# Reading an Antibody Interface, One Replacement at a Time

The target was a STAS domain-containing protein from Dietzia, possibly one domain of a longer protein. The binder was an antibody Fv, one heavy and one light variable chain, with each chain numbered sequentially from its first residue.

Target sequence: MKHSLHVLIRVGSHPGPVRVEAEGCLTAASATDLIRIIDHGARLDGCSRVWVDLFSLDHMDLSGVAALKDHARRHQAVAPHLPRLEIFAPTMPRPCDAAVCVHPFAGTDFSVAAVTR

Starting design: VH: DVQLQESGPSLVKPSQTLSLTCSVTGDSVSRGYRSWIRKFPGNRLEYMGYVSRSGDTYYNPSLKSRISITRDTSKNQYYLDLNSVTTEDTATYYCANGWGSYWGQGTLVTVSA VL: DIVLTQSPATLSVTPGNSVSLSCRASQSVDKLLHWYQQKSHESPRLLIKFVDLLMSGIPSRFSGSGSGTDFTLSINSVETEDFGMYFCQQLENYPLTFGGGTKLEIK

Predicted complex (target, then binder):
Amino acid sequence: MKHSLHVLIRVGSHPGPVRVEAEGCLTAASATDLIRIIDHGARLDGCSRVWVDLFSLDHMDLSGVAALKDHARRHQAVAPHLPRLEIFAPTMPRPCDAAVCVHPFAGTDFSVAAVTR
Amino acid sequence: DVQLQESGPSLVKPSQTLSLTCSVTGDSVSRGYRSWIRKFPGNRLEYMGYVSRSGDTYYNPSLKSRISITRDTSKNQYYLDLNSVTTEDTATYYCANGWGSYWGQGTLVTVSA
Amino acid sequence: DIVLTQSPATLSVTPGNSVSLSCRASQSVDKLLHWYQQKSHESPRLLIKFVDLLMSGIPSRFSGSGSGTDFTLSINSVETEDFGMYFCQQLENYPLTFGGGTKLEIK
Repeated sequence: MKHSLHVLIRVGSHPGPVRVEAEGCLTAASATDLIRIIDHGARLDGCSRVWVDLFSLDHMDLSGVAALKDHARRHQAVAPHLPRLEIFAPTMPRPCDAAVCVHPFAGTDFSVAAVTR
Repeated sequence: DVQLQESGPSLVKPSQTLSLTCSVTGDSVSRGYRSWIRKFPGNRLEYMGYVSRSGDTYYNPSLKSRISITRDTSKNQYYLDLNSVTTEDTATYYCANGWGSYWGQGTLVTVSA
Repeated sequence: DIVLTQSPATLSVTPGNSVSLSCRASQSVDKLLHWYQQKSHESPRLLIKFVDLLMSGIPSRFSGSGSGTDFTLSINSVETEDFGMYFCQQLENYPLTFGGGTKLEIK
């Protein structure tokens, strides 16, 4: 059973926030991939903040959400010169059930798209 | 671009079921969270519920026993059924994406004898 | 349920002046608060996500601030197209709730 994560990155044309929107299923494994995308976004020229919106996920593992939040805390502590990373997650995440985890955009385990605002 | 359009009756009698349709264009109905939000006279907004990408539903507890949100992927539509309506259900009903990222134009439904 | 109280209920302003609209939550919603605009005979439009993230296409004269229970939507140099209703929405806890709205009208 595949756990798909689709990530949309919205980048403004000037100094401003980079918005990271996730759909599908967030696991501990896909959280590692999402962290790489978040870190890349924080290093884009003109990035003032990175906003990670998890409200469009269908399912999320507590370990995946915790990994993202732990990363944001560590990033702030060890790289305060880089933009802040903010993680917005629903209070009651629904875990991925591998036996029934089916998403409308299923395909690869991880995909990323970028758009200009 | 995704567009949402409500359709259904503008007048419903008390105790009947209010049934509305939201037609989705520019995206598959199953590729987003599809919600219903209503606005009462006096500008009070109420988030009624959603159907998720996987087909799971959430309903506002104030409506739990009366509300049903369903979808039909072949027609690219999703639906609101609200049972046992009263005059207090008179409102403008909006279909919306997610928690309100995009809204349809809205349809006024009056519940009156 | 988390109650959002918006004040004032009506705000009269001459175009060109700046205004601030208040939204107060009955308990902390952290930064999980959105702002919407609804003009006469139109649908609500999402202006701001998560307190201060301005949506694409929204003029920079709009800004948001706050955290926890007290939130502000600011409009610098109000334009005639800005008149209408403004609502806040919290996403911290179910049921998701909206404020009662502030009507922004011409003085």

All structures and outcomes here are computed: they describe predicted changes in binding, and nothing was measured in a laboratory.

In the starting model, the light chain covered a largely greasy patch of the target. Light Phe50, in CDR-L2, packed on target Trp51, Asp53, Phe55 and Phe88, while light Leu32, in CDR-L1, packed on Phe55 and Phe88. Light Leu91 (CDR-L3) and heavy Trp99 (CDR-H3) also met Phe55. Around this patch lay charged pairs: light Lys49 with target Asp53, light Asp52 with Arg49, heavy Asp56 with Arg94, and heavy Arg53 with Glu23 and Asp58.

Each candidate below was built on the current lead, the best design up to that point, and compared with it.

## 1. Light L32R/D52E/L53I

This candidate made three light-chain replacements, one in CDR-L1 and two in CDR-L2. It came out far behind the starting design in the prediction, so the start remained the current lead.

Leu32 had packed on target Phe55 and Phe88, Asp52 had paired with Arg49 and packed on Trp51, and Leu53 had packed on Arg19 and Trp51. The model did not settle on a trustworthy placement for the new version, so its contacts cannot be read. Because the replacements came together, none can be singled out for blame.

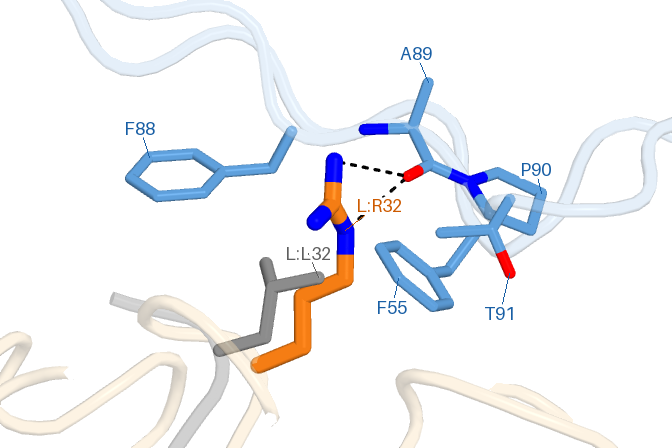
Light L32R, with the old side chain in gray, the new one in orange, and target residues Phe55, Phe88, Ala89, Pro90 and Thr91 in blue. Dashes in these pictures mark polar contacts in a single prediction; a bond that most other predictions lack is treated as absent in the text.

## 2. Heavy Y33W/Y50D, light L91Q

Here two heavy-chain replacements, in CDR-H1 and CDR-H2, joined one in CDR-L3. The model rated the candidate much less likely to bind, and the lead did not change.

Heavy Tyr33 had packed on target Leu57 and hydrogen-bonded to its backbone. Heavy Tyr50 had made only slight contact with Arg94, and light Leu91 had packed on Phe55. An acid at heavy 50 might look attractive beside Arg94, but the new placement was too uncertain to show whether they paired. Which replacement did the damage remains open.

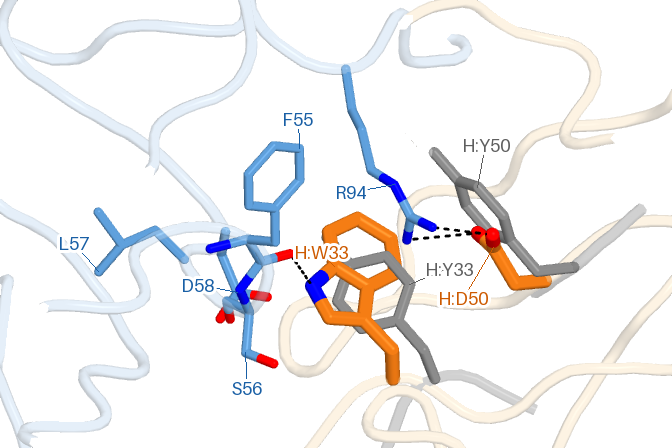
Heavy Y33W and Y50D, with target residues Phe55, Ser56, Leu57, Asp58 and Arg94.

## 3. Heavy S30R, light F50I

This candidate put arginine in CDR-H1 and isoleucine in CDR-L2. It was predicted to bind far more weakly than the current lead, which stayed in place.

Heavy Ser30 had only grazed target Pro104. Light Phe50 had much more to lose, with its packing on Trp51, Asp53, Phe55 and Phe88. Isoleucine is greasy but smaller and not aromatic, so it may have filled that patch poorly. That is an inference: no reliable placement emerged, and S30R was not tested separately.

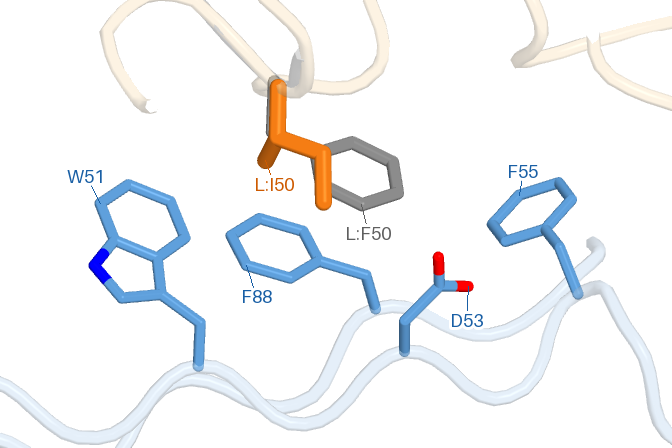
Light F50I, the variant laid onto the earlier design's pose, with target residues Trp51, Asp53, Phe55 and Phe88.

## 4. Heavy R31L

A single replacement in CDR-H1 exchanged a long, positively charged side chain for a greasy one. The prediction put it about level with the current lead, which was kept.

Arg31 had touched target Pro104 only lightly, and Leu31 made no lasting contact. With so little at stake in this model, a near-neutral result is unsurprising.

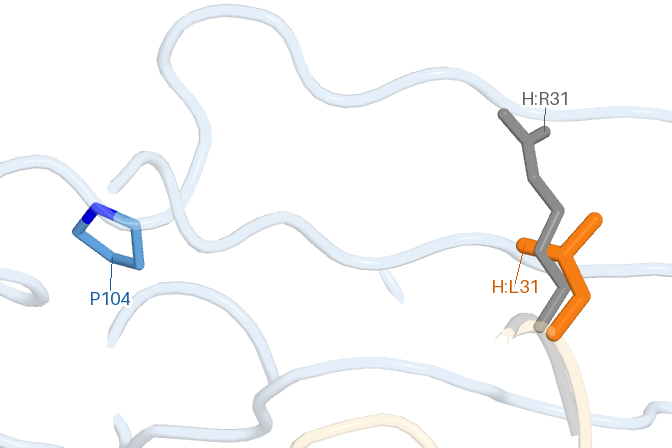
Heavy R31L, with target residue Pro104.

## 5. Light D52G

This replacement in CDR-L2 removed an acidic side chain altogether. Predicted binding was about the same, and the lead was again retained.

Asp52 had formed a salt bridge with target Arg49 and packed on Trp51; Gly52 kept only a faint contact with Trp51. Elsewhere, light Ser56 gained a hydrogen bond to Arg117. That gain may have offset part of the loss, though the contacts cannot prove it.

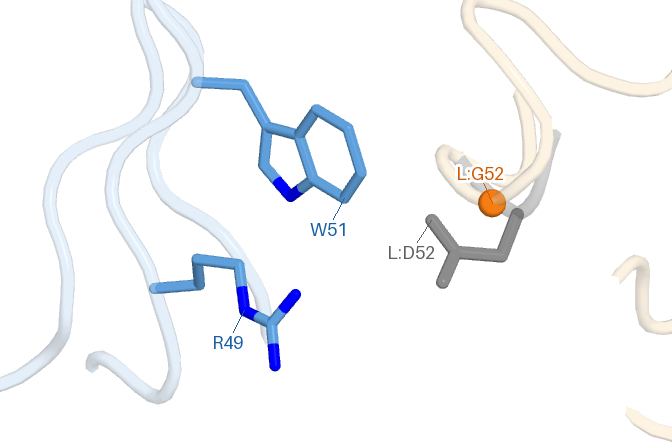
Light D52G, with target residues Arg49 and Trp51.

## 6. Light L32D

Tested alone, this CDR-L1 replacement turned a greasy residue into a short acid. It was predicted to impair binding severely, leaving the lead unchanged.

Leu32 had packed on target Phe55 and Phe88. Aspartate is charged and smaller, so it probably could not replace that greasy contact. The model offered no dependable placement to show where it went instead.

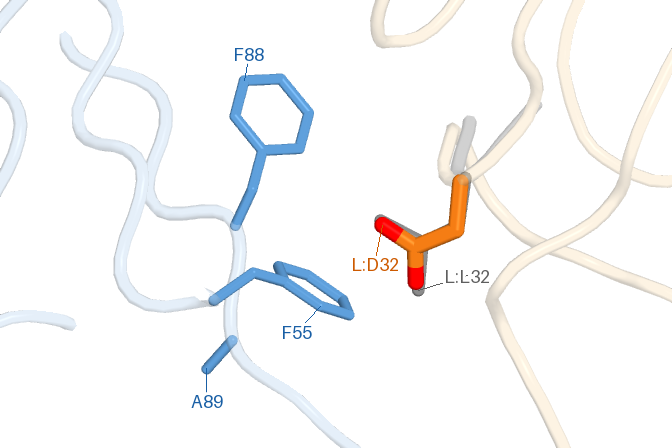
Light L32D, the variant laid onto the earlier design's pose, with target residues Phe55, Phe88 and Ala89.

## 7. Heavy Y33H/D56E/Y58E

This candidate changed one residue in CDR-H1 and two in CDR-H2. It came out ahead in the prediction, and all three replacements were carried forward in the new lead.

His33 kept the hydrogen bond to the backbone of target Leu57, but its packing moved from Leu57 to Ser56. Glu56 preserved the salt bridge that Asp56 had made with Arg94, and added packing on Arg94 and His59 and a hydrogen bond to His59. Tyr58 had made no lasting contact, whereas Glu58 formed another salt bridge with Arg94. Light Glu92 also gained a hydrogen bond to Thr91. Two acids facing one arginine make sensible charge pairing, but the three replacements cannot be ranked against each other.

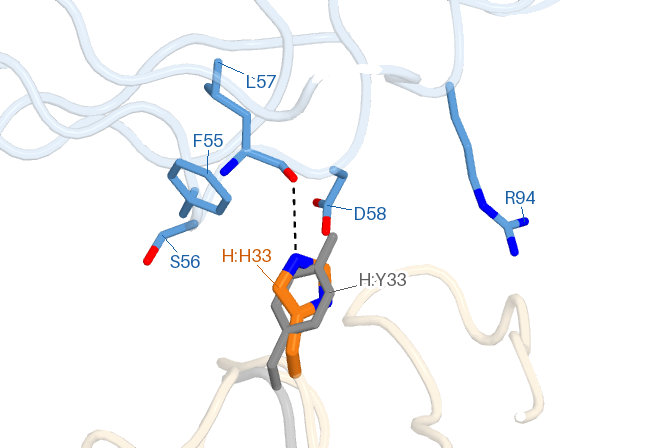
Heavy Y33H, with target residues Phe55, Ser56, Leu57, Asp58 and Arg94.

## 8. Heavy S52N

In CDR-H2, a small polar residue became a larger polar one. The candidate was predicted to improve binding, and Asn52 joined the lead.

Ser52 had barely met target Asp58; Asn52 packed on it. Heavy Arg53 gained a salt bridge with Glu23, while His33 lost both its packing on Ser56 and its hydrogen bond to the backbone of Leu57. The larger side chain's better reach to Asp58 is a plausible reason for the net gain.

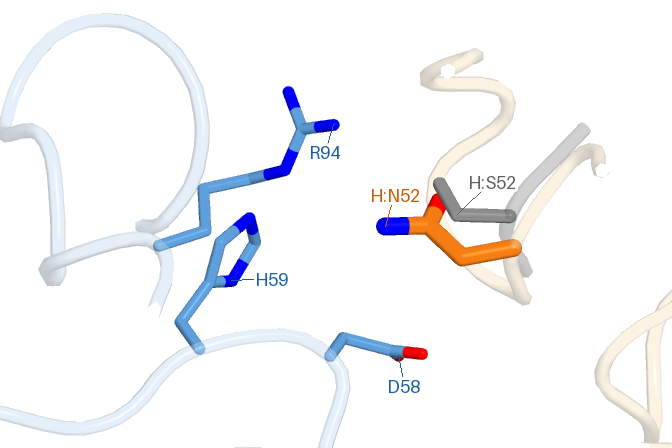
Heavy S52N, with target residues Asp58, His59 and Arg94.

## 9. Heavy S30T/R53G, light L53P

Two heavy-chain replacements, in CDR-H1 and CDR-H2, were combined with one in CDR-L2. The result was roughly level with the current lead, and none was carried forward.

Arg53 had formed salt bridges with target Glu23 and Asp58 and packed on Asp58. Gly53 kept only the hydrogen bond from its own backbone to Asp58, but neighboring heavy Ser54 gained hydrogen bonds to that same residue. Thr30 packed on Pro104, where Ser30 had no lasting contact, and His33 again packed on Ser56. On the light chain, Leu53 had packed on Pro17, Arg19 and Trp51; Pro53 kept only Trp51. Asp52 also lost its packing on Trp51, and the like-charge approach of light Lys31 to Arg49 disappeared. Gains and losses may have balanced, but their separate effects are unknown.

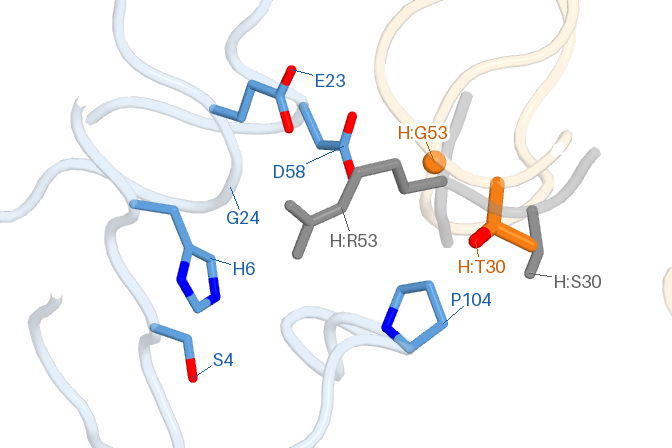
Heavy R53G and S30T, with target residues Ser4, His6, Glu23, Gly24, Asp58 and Pro104.

## 10. Heavy R53G, light L96V

This candidate paired glycine in CDR-H2 with a smaller greasy residue in CDR-L3. The model considered it more likely to bind than the current lead, and both replacements were adopted.

The salt bridges from Arg53 to target Glu23 and Asp58 were gone, yet Gly53 kept its backbone hydrogen bond to Asp58. Heavy Ser54 added hydrogen bonds to Asp58 through both its backbone and its side chain, perhaps compensating for the lost charge pairing. Light residue 96 had no lasting target contact before or after. The contacts therefore do not explain what L96V contributed, and the gain belongs to the pair.

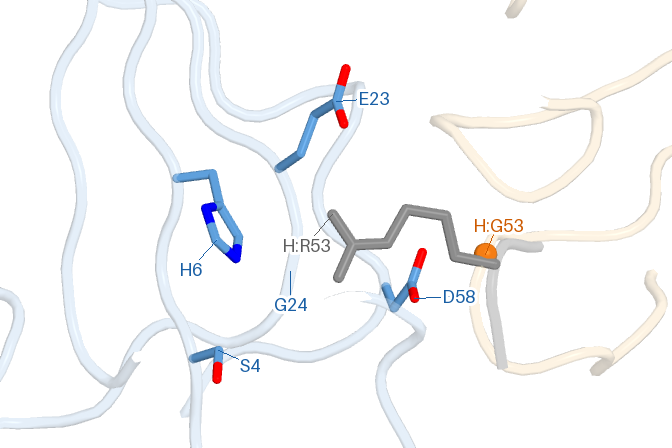
Heavy R53G, with target residues Ser4, His6, Glu23, Gly24 and Asp58.

## 11. Heavy S30T/W99Y

Two heavy-chain replacements, in CDR-H1 and CDR-H3, made up this candidate. Predicted binding hardly moved, so the lead stood.

Residue 30 made only slight contact with target Pro104 either way. Trp99 had packed on Phe55 and hydrogen-bonded to its backbone; Tyr99 kept the packing but lost the hydrogen bond. Retaining an aromatic ring may have preserved most of what mattered.

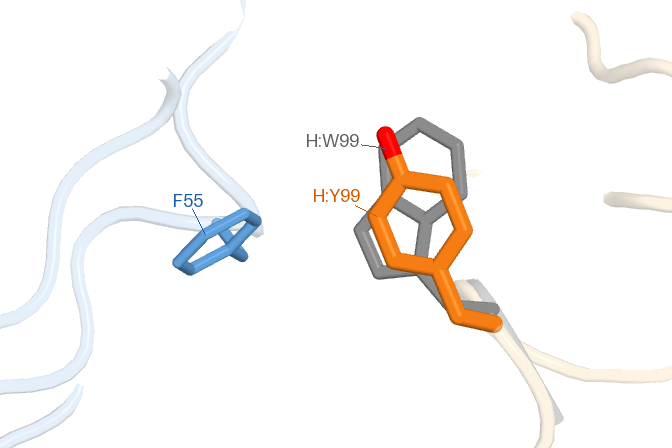
Heavy W99Y, with target residue Phe55.

## 12. Heavy S30T, light E92Q

Threonine in CDR-H1 was tried again, now with glutamine replacing an acid in CDR-L3. The candidate finished about even with the lead, which was not replaced.

Glu92 had hydrogen-bonded to target Thr91 through both its backbone and its side chain. Gln92 kept only the backbone bond, while Thr30 packed on Pro104. The surviving backbone bond may have softened the loss.

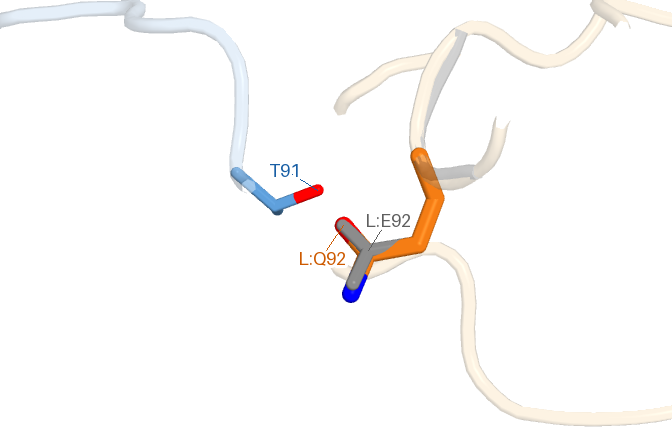
Light E92Q, with target residue Thr91.

## 13. Heavy W99Y, light L53I

This candidate combined an aromatic exchange in CDR-H3 with a greasy one in CDR-L2. No meaningful change in binding was predicted, and the lead was kept.

Tyr99 again packed on target Phe55 without the hydrogen bond to its backbone. Leu53 had packed on Pro17, Arg19 and Trp51; Ile53 packed on Arg49, Trp51 and Phe88. Both are greasy residues of similar size, which may be why the shift cost little.

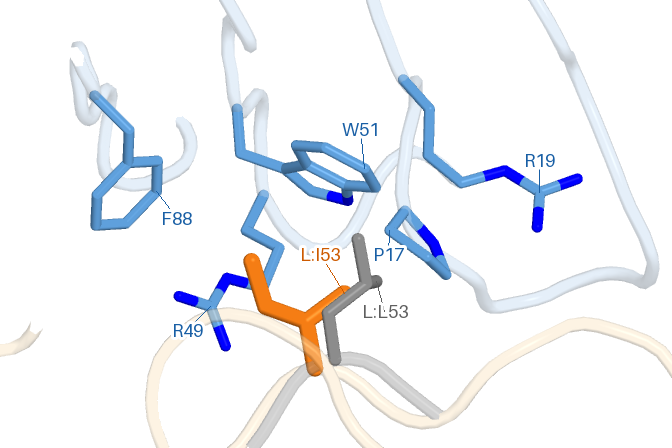
Light L53I, with target residues Pro17, Arg19, Arg49, Trp51 and Phe88.

## 14. Heavy R31I, light L32K

A charged residue became greasy in CDR-H1, and a greasy one became charged in CDR-L1. Together they left predicted binding about where it was, and the lead remained.

In this lead, heavy Arg31 formed a salt bridge with target Glu23 and packed on Phe105; Ile31 only packed on Glu23. Light Lys32 gave up Leu32's packing on Phe88 but kept Phe55, and added hydrogen bonds to the backbone of Ala89 and to Thr91. Heavy Ser54 lost its hydrogen bond to the backbone of Val102, while light Lys31 no longer sat near the like-charged Arg84. Lysine's long side chain may have made its charge tolerable here, but the paired replacements hide their individual effects.

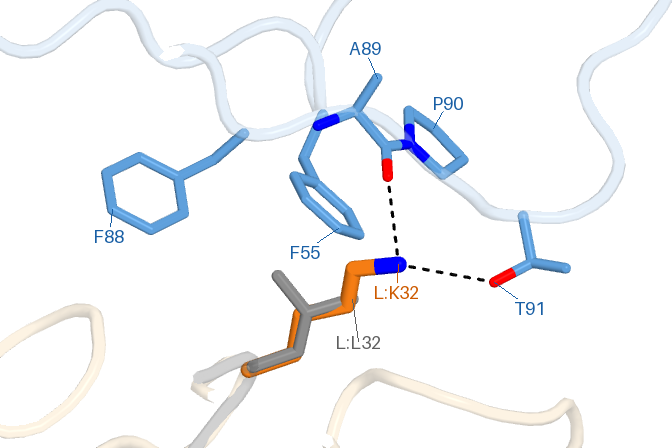
Light L32K, with target residues Phe55, Phe88, Ala89, Pro90 and Thr91.

## 15. Light F50E

This single replacement put an acid at the center of the light chain's CDR-L2 contact. It was predicted to bind far more weakly, and the lead was unchanged.

Phe50 had packed on target Trp51, Asp53, Phe55 and Phe88. Glutamate lacks the aromatic ring and brings a negative charge near Asp53, a likely poor match. No placement was reliable enough to reveal its new contacts.

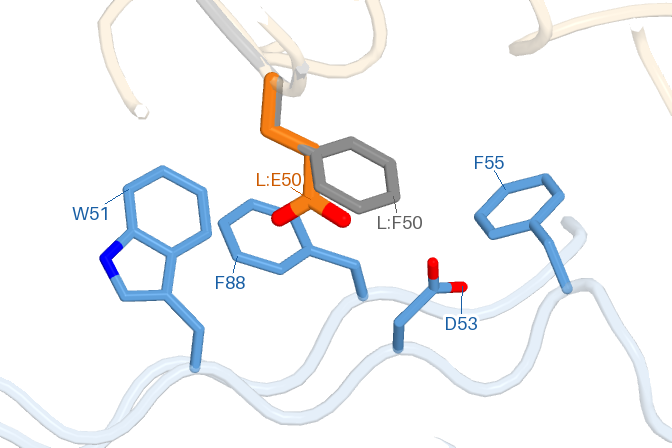
Light F50E, the variant laid onto the earlier design's pose, with target residues Trp51, Asp53, Phe55 and Phe88.

## 16. Heavy W99Y

The CDR-H3 exchange was finally examined by itself. It performed about the same as the current lead in the prediction and was not adopted.

As before, Tyr99 kept its packing on target Phe55 and lost the hydrogen bond to the Phe55 backbone. On its own, that lost bond appeared to carry little predicted cost.

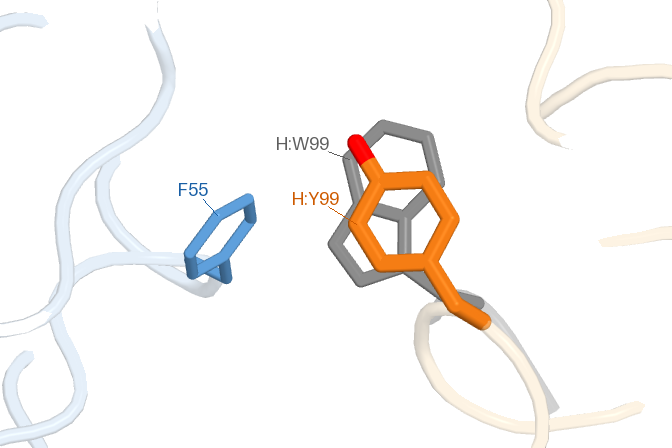
Heavy W99Y, with target residue Phe55.

## The design that emerged

The overall best was the lead from candidate 10, carrying heavy Y33H/S52N/R53G/D56E/Y58E and light L96V. It was predicted to bind far more tightly than the starting design, with a confidently modeled interface.

Final design: VH: DVQLQESGPSLVKPSQTLSLTCSVTGDSVSRGHRSWIRKFPGNRLEYMGYVNGSGETEYNPSLKSRISITRDTSKNQYYLDLNSVTTEDTATYYCANGWGSYWGQGTLVTVSA VL: DIVLTQSPATLSVTPGNSVSLSCRASQSVDKLLHWYQQKSHESPRLLIKFVDLLMSGIPSRFSGSGSGTDFTLSINSVETEDFGMYFCQQLENYPVTFGGGTKLEIK

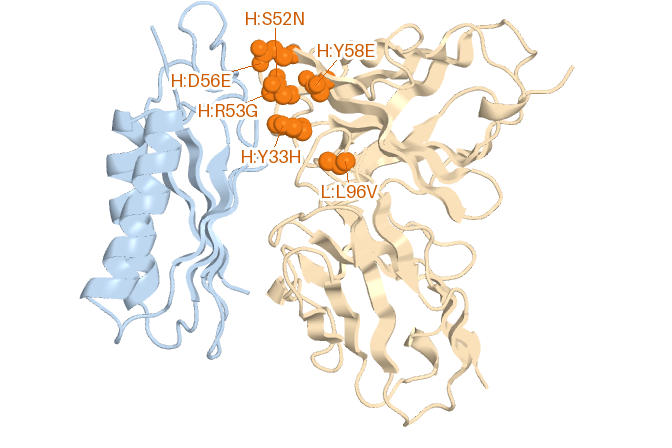
The whole final complex, with the target in pale blue, the binder in pale orange, and side chains that differ from the start as orange spheres.

## What this target wants from a binder

The predictions favor a large aromatic side chain at light 50, set against target Trp51, Phe55 and Phe88. Glutamate there fell far behind alone, as did isoleucine alongside S30R. Light 32 favors leucine: aspartate failed alone and arginine failed in company, although lysine held level when paired with R31I. Heavy 99 should stay aromatic, since tryptophan and tyrosine both packed on Phe55 and scarcely differed in outcome.

Near target Arg94, glutamates at heavy 56 and 58 are favored, though they were tested only together and with Y33H. Near Asp58, asparagine at heavy 52 has the clearest support, having improved the prediction alone. Glycine at heavy 53 is acceptable when Ser54 can bond to Asp58, but its own benefit was never isolated.

Some positions looked forgiving. Heavy 31 tolerated leucine alone, light 52 tolerated glycine in the starting design, and light 53 accepted isoleucine alongside W99Y. The main things to avoid are an acid in the greasy patch and the loss of aromatic bulk at light 50. A broader lesson is that a lost salt bridge need not lower predicted binding, so contacts should be judged together rather than counted one by one.